# Nanobody design against Azospirillum HypA

The target was hydrogenase maturation factor HypA from Azospirillum, or possibly one domain of it. HypA proteins help deliver nickel to hydrogenases.

Target sequence: MHELSLCERLLDLLQEESRRHAFRRVTRIRLAVGQFACVDPDALRFAFDVVRRDTLADGAAVDIVQPPGLVWCDDCACEREVPSRLACCPTCGGQRLSPRGGDDLTLVELEVV

Starting nanobody (VHH, 120 residues): QVQLQESGGGLVQAGGSLRLSCAASGSIDGIRYMGWYRQAPGKQRELVAAIYSDGFTRYANSVKGRFTISRDNAANTVYLQMNSLKPEDTAVYYCNVLKRISPLLAIMYWGQGTQVTVSS

The two are predicted to dock like this:
Amino acid sequence: MHELSLCERLLDLLQEESRRHAFRRVTRIRLAVGQFACVDPDALRFAFDVVRRDTLADGAAVDIVQPPGLVWCDDCACEREVPSRLACCPTCGGQRLSPRGGDDLTLVELEVV
Amino acid sequence: QVQLQESGGGLVQAGGSLRLSCAASGSIDGIRYMGWYRQAPGKQRELVAAIYSDGFTRYANSVKGRFTISRDNAANTVYLQMNSLKPEDTAVYYCNVLKRISPLLAIMYWGQGTQVTVSS
């Protein structure tokens, strides 16, 4: 359900981009599913295959990557990559982490005709 | 939509400097960061530097201490000052914006790219 709704919103975005850029079909879609986004990539791919049938995105190659979560570590005063929201700083073990990224499904790039 | 206009690339001798700039226009609400990626022939596109909406910056290890990213919020323009350039820095540099458009959904916008060539 969560992934299905997200895929419907992604298709709405693609349709809007098609009108703005005057393309008719998508040939490749690059997506990033951040580790903090709470989205299962396999479930997302399955849901997207269902919702994209007979749309401009039907038949497009779909590339999904899972970038790590990005946090600011207060104790180290720098950015760190972490595998989950439950992680501590990988360098100092501290828990004073502020999220900086990795919490979205991101449309990274399209190839179109 | 966000439109990106890049400038400042070119040919420079090793040890030299270049300053890239990228102006963003259009619907700029919801931008989480602006930044620069680069792609050398036969290699994957990699992050060079980013500046977040709250002012924090992020750099690739290979450019730390040599490159500085900055932003002029009034002009919606990001800059990349590249000092002590090396032949390994030769690549097409792409301005990039990450914009959140709804809960949990974001989009990346990319410039057309500008060539930076560092000769030995």

The site spanned a helix face (R9, L10, L13, E17, R20, H21), a strand (L105 to E109), an acidic loop (D103, D104) and a patch formed by L70, W72, E79 and R100. Numbering is sequential along each chain, with no antibody scheme, and all edits were to the binder. Every structure and outcome described here was computed, not measured.

## CDR3 along the helix and strand

The first candidate, I107→V in CDR3, left predicted affinity about unchanged. Isoleucine had packed against target L13, E17 and L107, while the shorter valine only grazed L13, T106 and L107. Close packing here seemed dispensable, but the starting design remained the current lead.

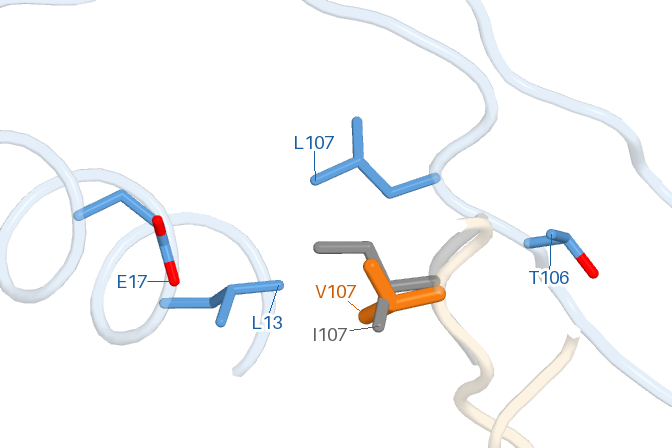
Binder edit I107→V near target L13, E17, T106 and L107, with the old side chain gray, the new one orange and target residues blue. Dashes in these pictures mark polar contacts in a single prediction; the description keeps to bonds found in a majority of the models.

Y109→Q, also in CDR3, scored level with the current lead and was not kept. Tyrosine and glutamine each only brushed target E17, so there was probably little to lose.

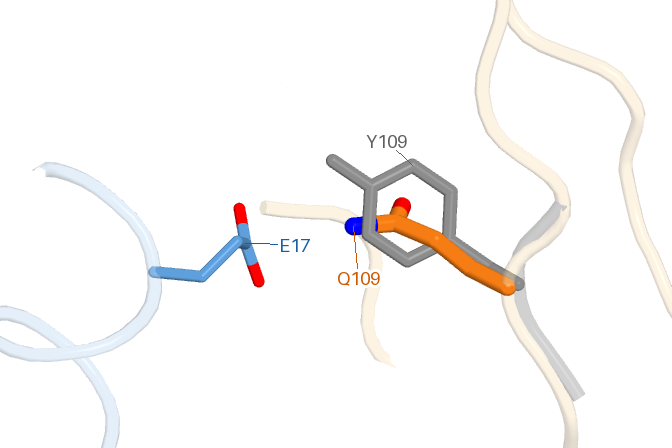
Binder edit Y109→Q beside target E17.

With M108→G, the nanobody was far less likely to bind, by the model. This CDR3 methionine had rested on target T106 and V108 while its backbone hydrogen-bonded to that of L107. The glycine candidate could not be placed with confidence. Removing the side chain and loosening the backbone may both have undermined the strand pairing.

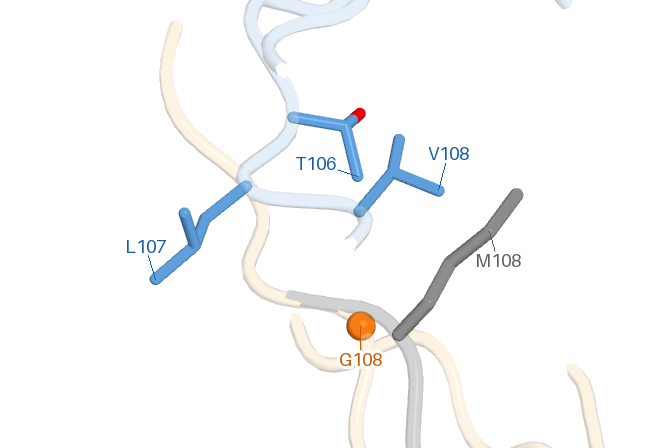
Binder edit M108→G near target T106, L107 and V108.

## CDR2, CDR3 and the target's charged residues

R58→Y in CDR2 gave a poorer predicted binder. Arginine had packed on target L70 and E79 and formed salt bridges with E79 and E81. Tyrosine kept only the packing on E79, and binder D54 also lost its bridge to target R100. An uncharged ring may have been a poor partner for these glutamates.

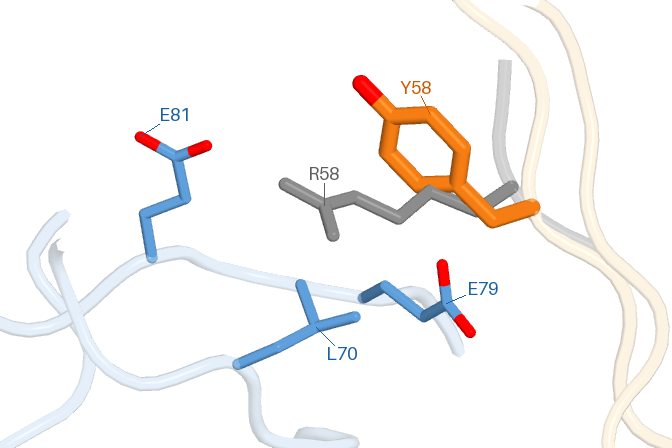
Binder edit R58→Y near target L70, E79 and E81.

Predicted affinity decreased sharply with A106→L in CDR3. Like alanine, leucine packed on target D104 and T106 and kept the backbone hydrogen bonds to L105 and L107. Elsewhere, binder R58 lost its packing on target L70. These contacts hardly accounted for so large a drop, though crowding was a possibility.

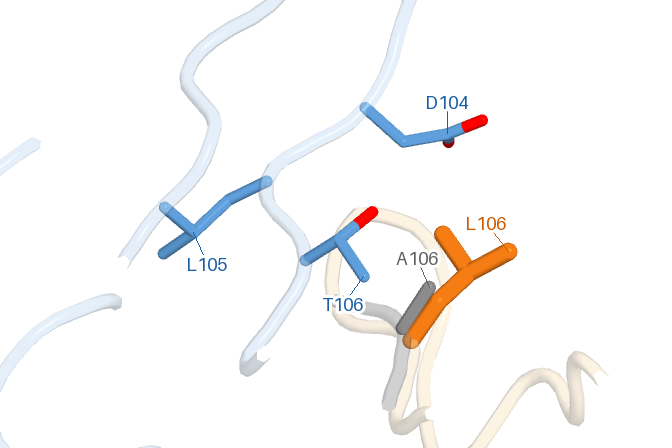
Binder edit A106→L near target D104, L105 and T106.

The CDR3 edit S102→L scored far below the current lead. Serine had made only glancing contact with target R9, whereas leucine packed against it. The added contact did not explain the result; the loop may simply have suited a small, polar residue.

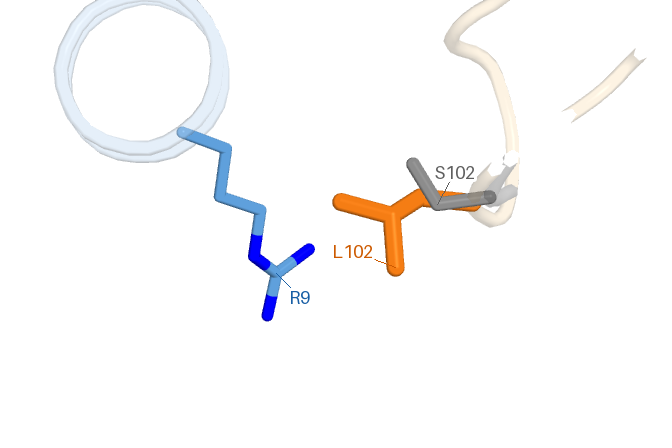
Binder edit S102→L beside target R9.

D54→N in CDR2 was predicted to destabilize the complex. Aspartate had formed a salt bridge with target R100, which the similarly sized but neutral asparagine scarcely reached. The lost negative charge was the likely cause.

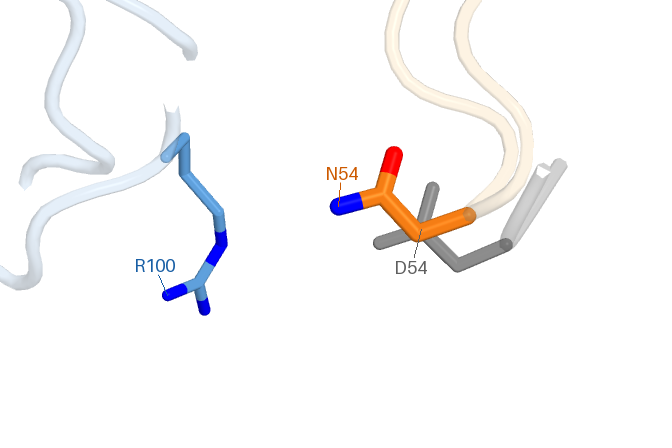
Binder edit D54→N beside target R100.

Predicted affinity decreased with R100→G in the binder's CDR3. That arginine had formed salt bridges with target D103 and D104, and glycine made no lasting contact. Binder R32 also lost its bridge to D103, and binder A106 its packing on D104. The arginine thus appeared to help hold its neighbours against the acidic loop.

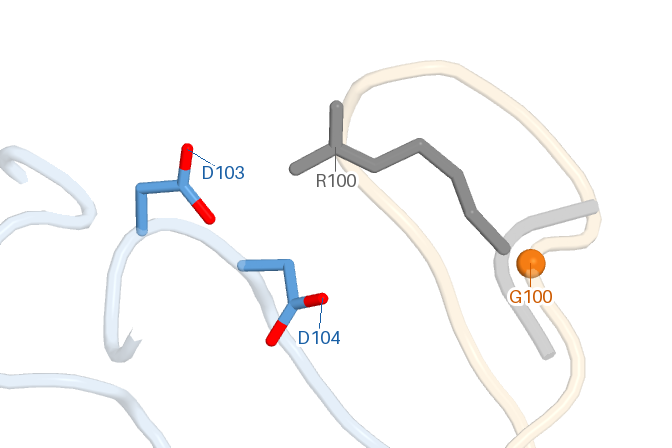
Binder edit R100→G near target D103 and D104.

A106→Y made a poorer predicted binder, so the starting design was still the current lead. Tyrosine preserved alanine's packing on target D104 and T106 and its backbone bonds to L105 and L107. New hydrogen bonds joined binder R32 to the backbone of target R100, and binder Y109 to target E17. Bulk at 106 again seemed unwelcome, although these gains may have made the loss milder than with leucine.

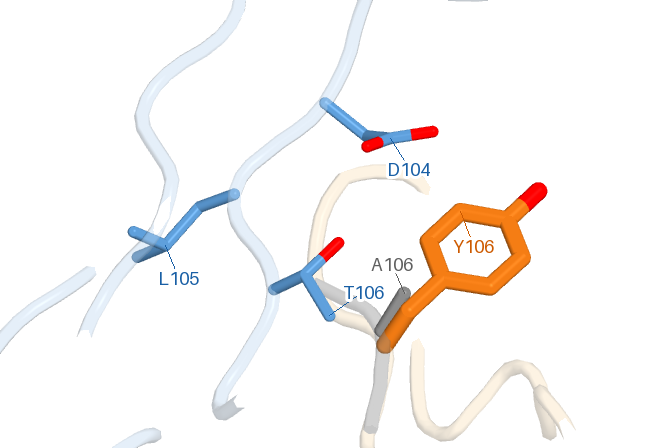
Binder edit A106→Y near target D104, L105 and T106.

## The CDR3 tip and its paired strand

L104→G in CDR3 was predicted to stabilize the complex, and this candidate became the current lead. Leucine's contribution had been a backbone hydrogen bond with the backbone of target L105. Glycine kept it and added another from its own backbone to target D104. Its wider range of backbone angles plausibly let the loop settle against the target without sacrificing useful packing.

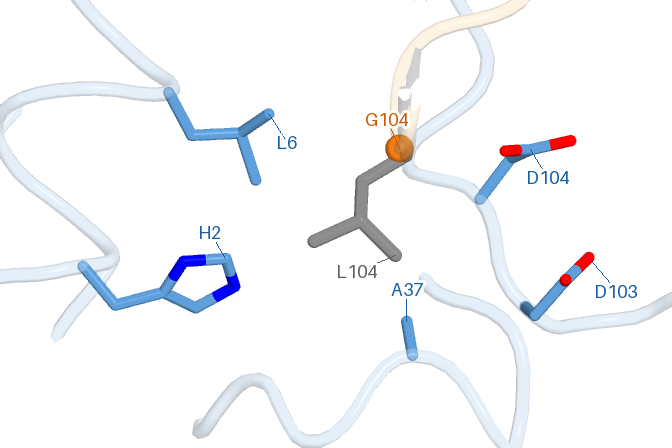
Binder edit L104→G near target H2, L6, A37, D103 and D104.

On this new background, A106→S made no clear difference to predicted affinity and was not carried forward. Serine retained alanine's packing and backbone bonds and added a hydrogen bond to target D104. Together with leucine and tyrosine, this suggested that staying small mattered more than adding a polar contact.

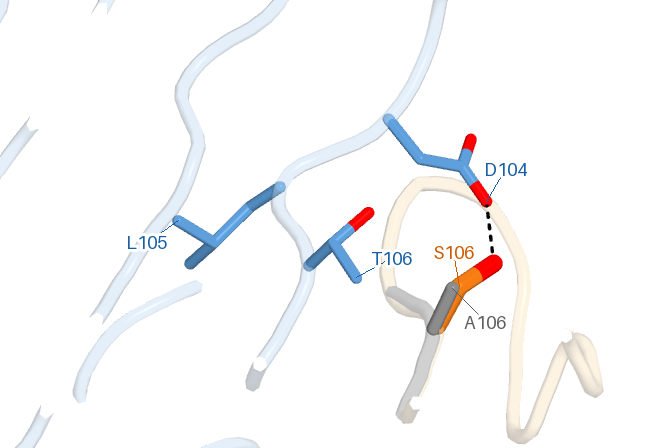
Binder edit A106→S near target D104, L105 and T106.

By the model, L105→N in CDR3 was much less likely to bind. The binder's leucine had nestled against target R9, L10 and L105, where helix and strand met. With asparagine, no reliable bound arrangement emerged. A polar amide was probably a poor substitute for a hydrophobic anchor among these leucines.

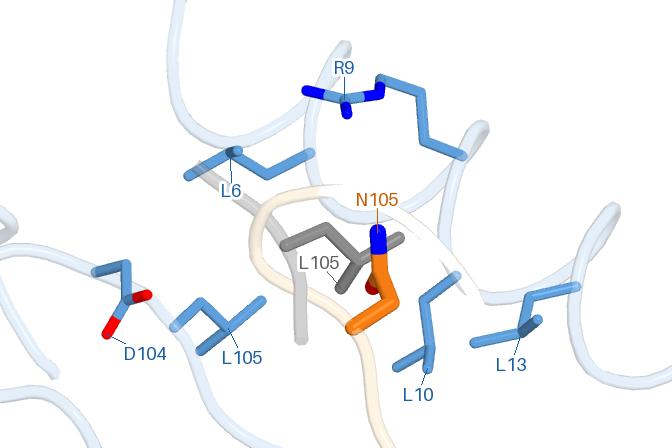
Binder edit L105→N near target L6, R9, L10, L13, D104 and L105.

M108→W was predicted to destabilize the complex severely. Tryptophan only skimmed target T106 and L107, losing methionine's packing and its backbone bond to L107. The salt bridges from binder R45 to target E109 and from binder R58 to target E81 disappeared, as did the hydrogen bond from binder W110 to the backbone of target V108. Since glycine had also fared badly, the position seemed to need a flexible, medium-sized hydrophobic side chain.

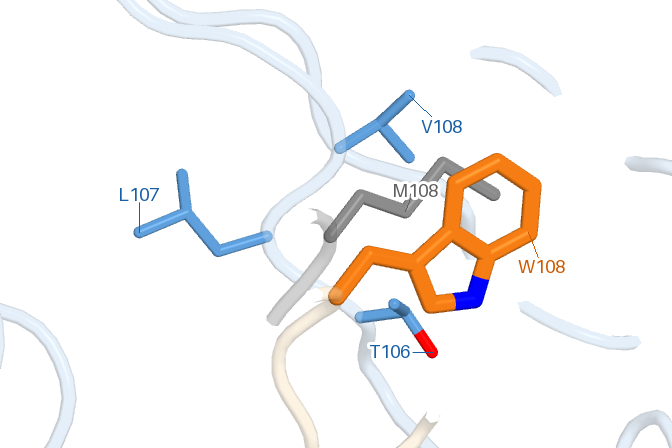
Binder edit M108→W near target T106, L107 and V108.

## CDR2 and the helix-facing side of CDR3

The CDR2 edit Y52→T was neither a better nor a poorer predicted binder, and was set aside. In the current lead, tyrosine lay only loosely against target L70 and R100, and threonine made no persistent contact, so the ring appeared to add little. Binder D54 also lost its bridge to target R100, with no evident cost this time.

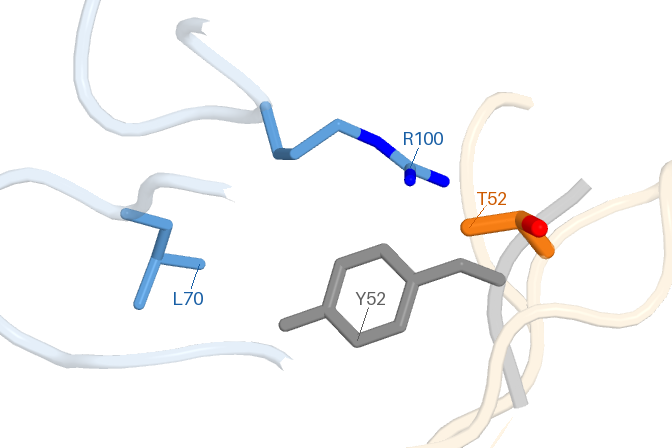
Binder edit Y52→T near target L70 and R100.

Predicted affinity held roughly steady with I107→Q, and the current lead stood. Glutamine packed on target L13 and L107 as isoleucine had, but no longer on E17. As with valine, the position seemed tolerant, here even of a polar group.

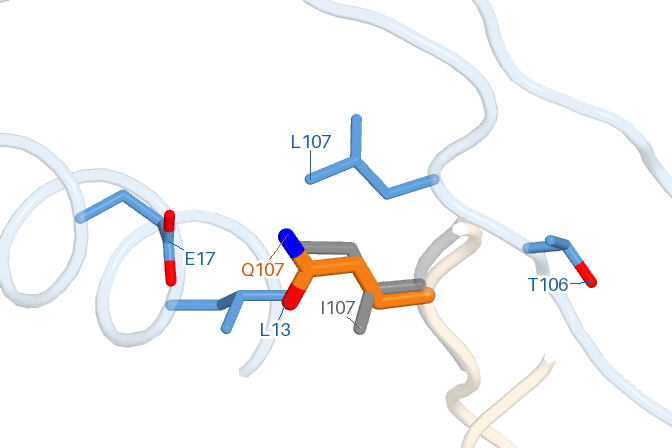
Binder edit I107→Q near target L13, E17, T106 and L107.

R58→H scored about the same as the current lead and was not adopted. Arginine's packing on target L70 and salt bridge with E81 gave way to a hydrogen bond from histidine to E79. Keeping a polar link to a glutamate, which tyrosine had not done, may have been enough, though the two edits were tested on different backgrounds.

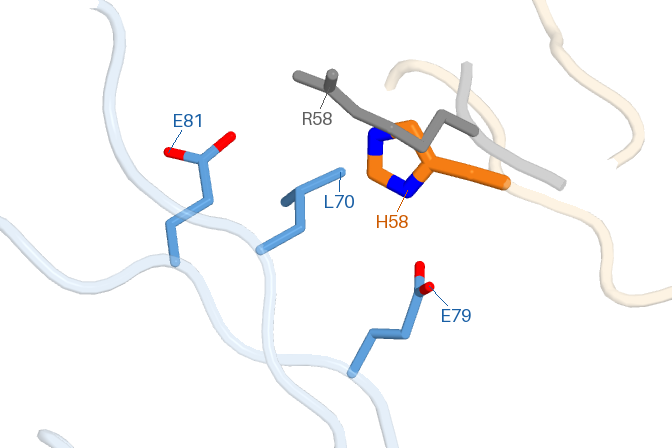
Binder edit R58→H near target L70, E79 and E81.

Predicted affinity increased with Y52→D, which became the current lead. Aspartate replaced tyrosine's faint contacts with a salt bridge to target R100, alongside the one from binder D54, while binder F56 lost its packing on target E79. Because threonine had brought no gain, the benefit probably came from the charge rather than from removing the ring.

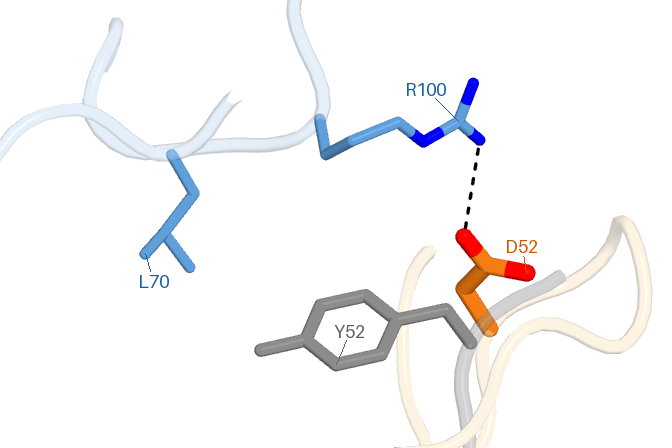
Binder edit Y52→D near target L70 and R100.

## The resulting complex

The best design overall carried Y52→D/L104→G. It was a better predicted binder than the starting nanobody, with moderate confidence in its modelled interface.

Final sequence: QVQLQESGGGLVQAGGSLRLSCAASGSIDGIRYMGWYRQAPGKQRELVAAIDSDGFTRYANSVKGRFTISRDNAANTVYLQMNSLKPEDTAVYYCNVLKRISPGLAIMYWGQGTQVTVSS

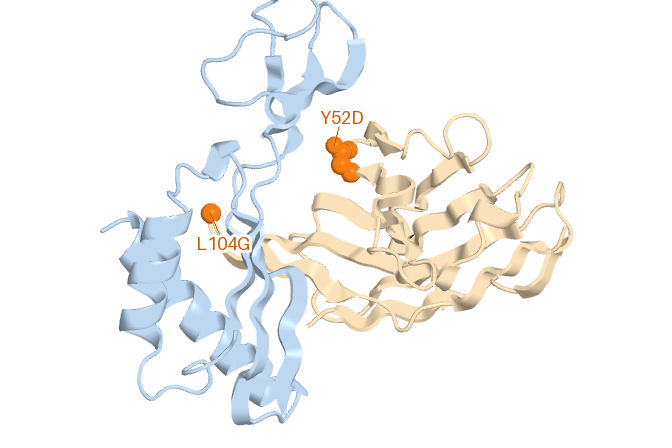
The whole final complex, with the target pale blue, the binder pale orange and side chains that differ from the start as orange spheres.

## What the target wants from a binder

The predictions favored a CDR3 whose backbone paired with target L105 and L107, anchored by leucine at binder position 105 and methionine at 108. They preferred glycine at binder 104, alanine or serine at 106, and serine over leucine at 102. Binder 107 and 109 tolerated the replacements tried.

Around that core, the model favored complementary charge: binder R100, beside R32, against target D103 and D104, and aspartates at binder 52 and 54 against target R100. Binder 58 did best with arginine or histidine facing the target's glutamates.

The predictions argued against bulk at binder 102 or 106, a polar amide at 105, glycine or tryptophan at 108, tyrosine at 58, and removing the charge at 54 or 100. Extra contacts alone did not reliably raise predicted affinity.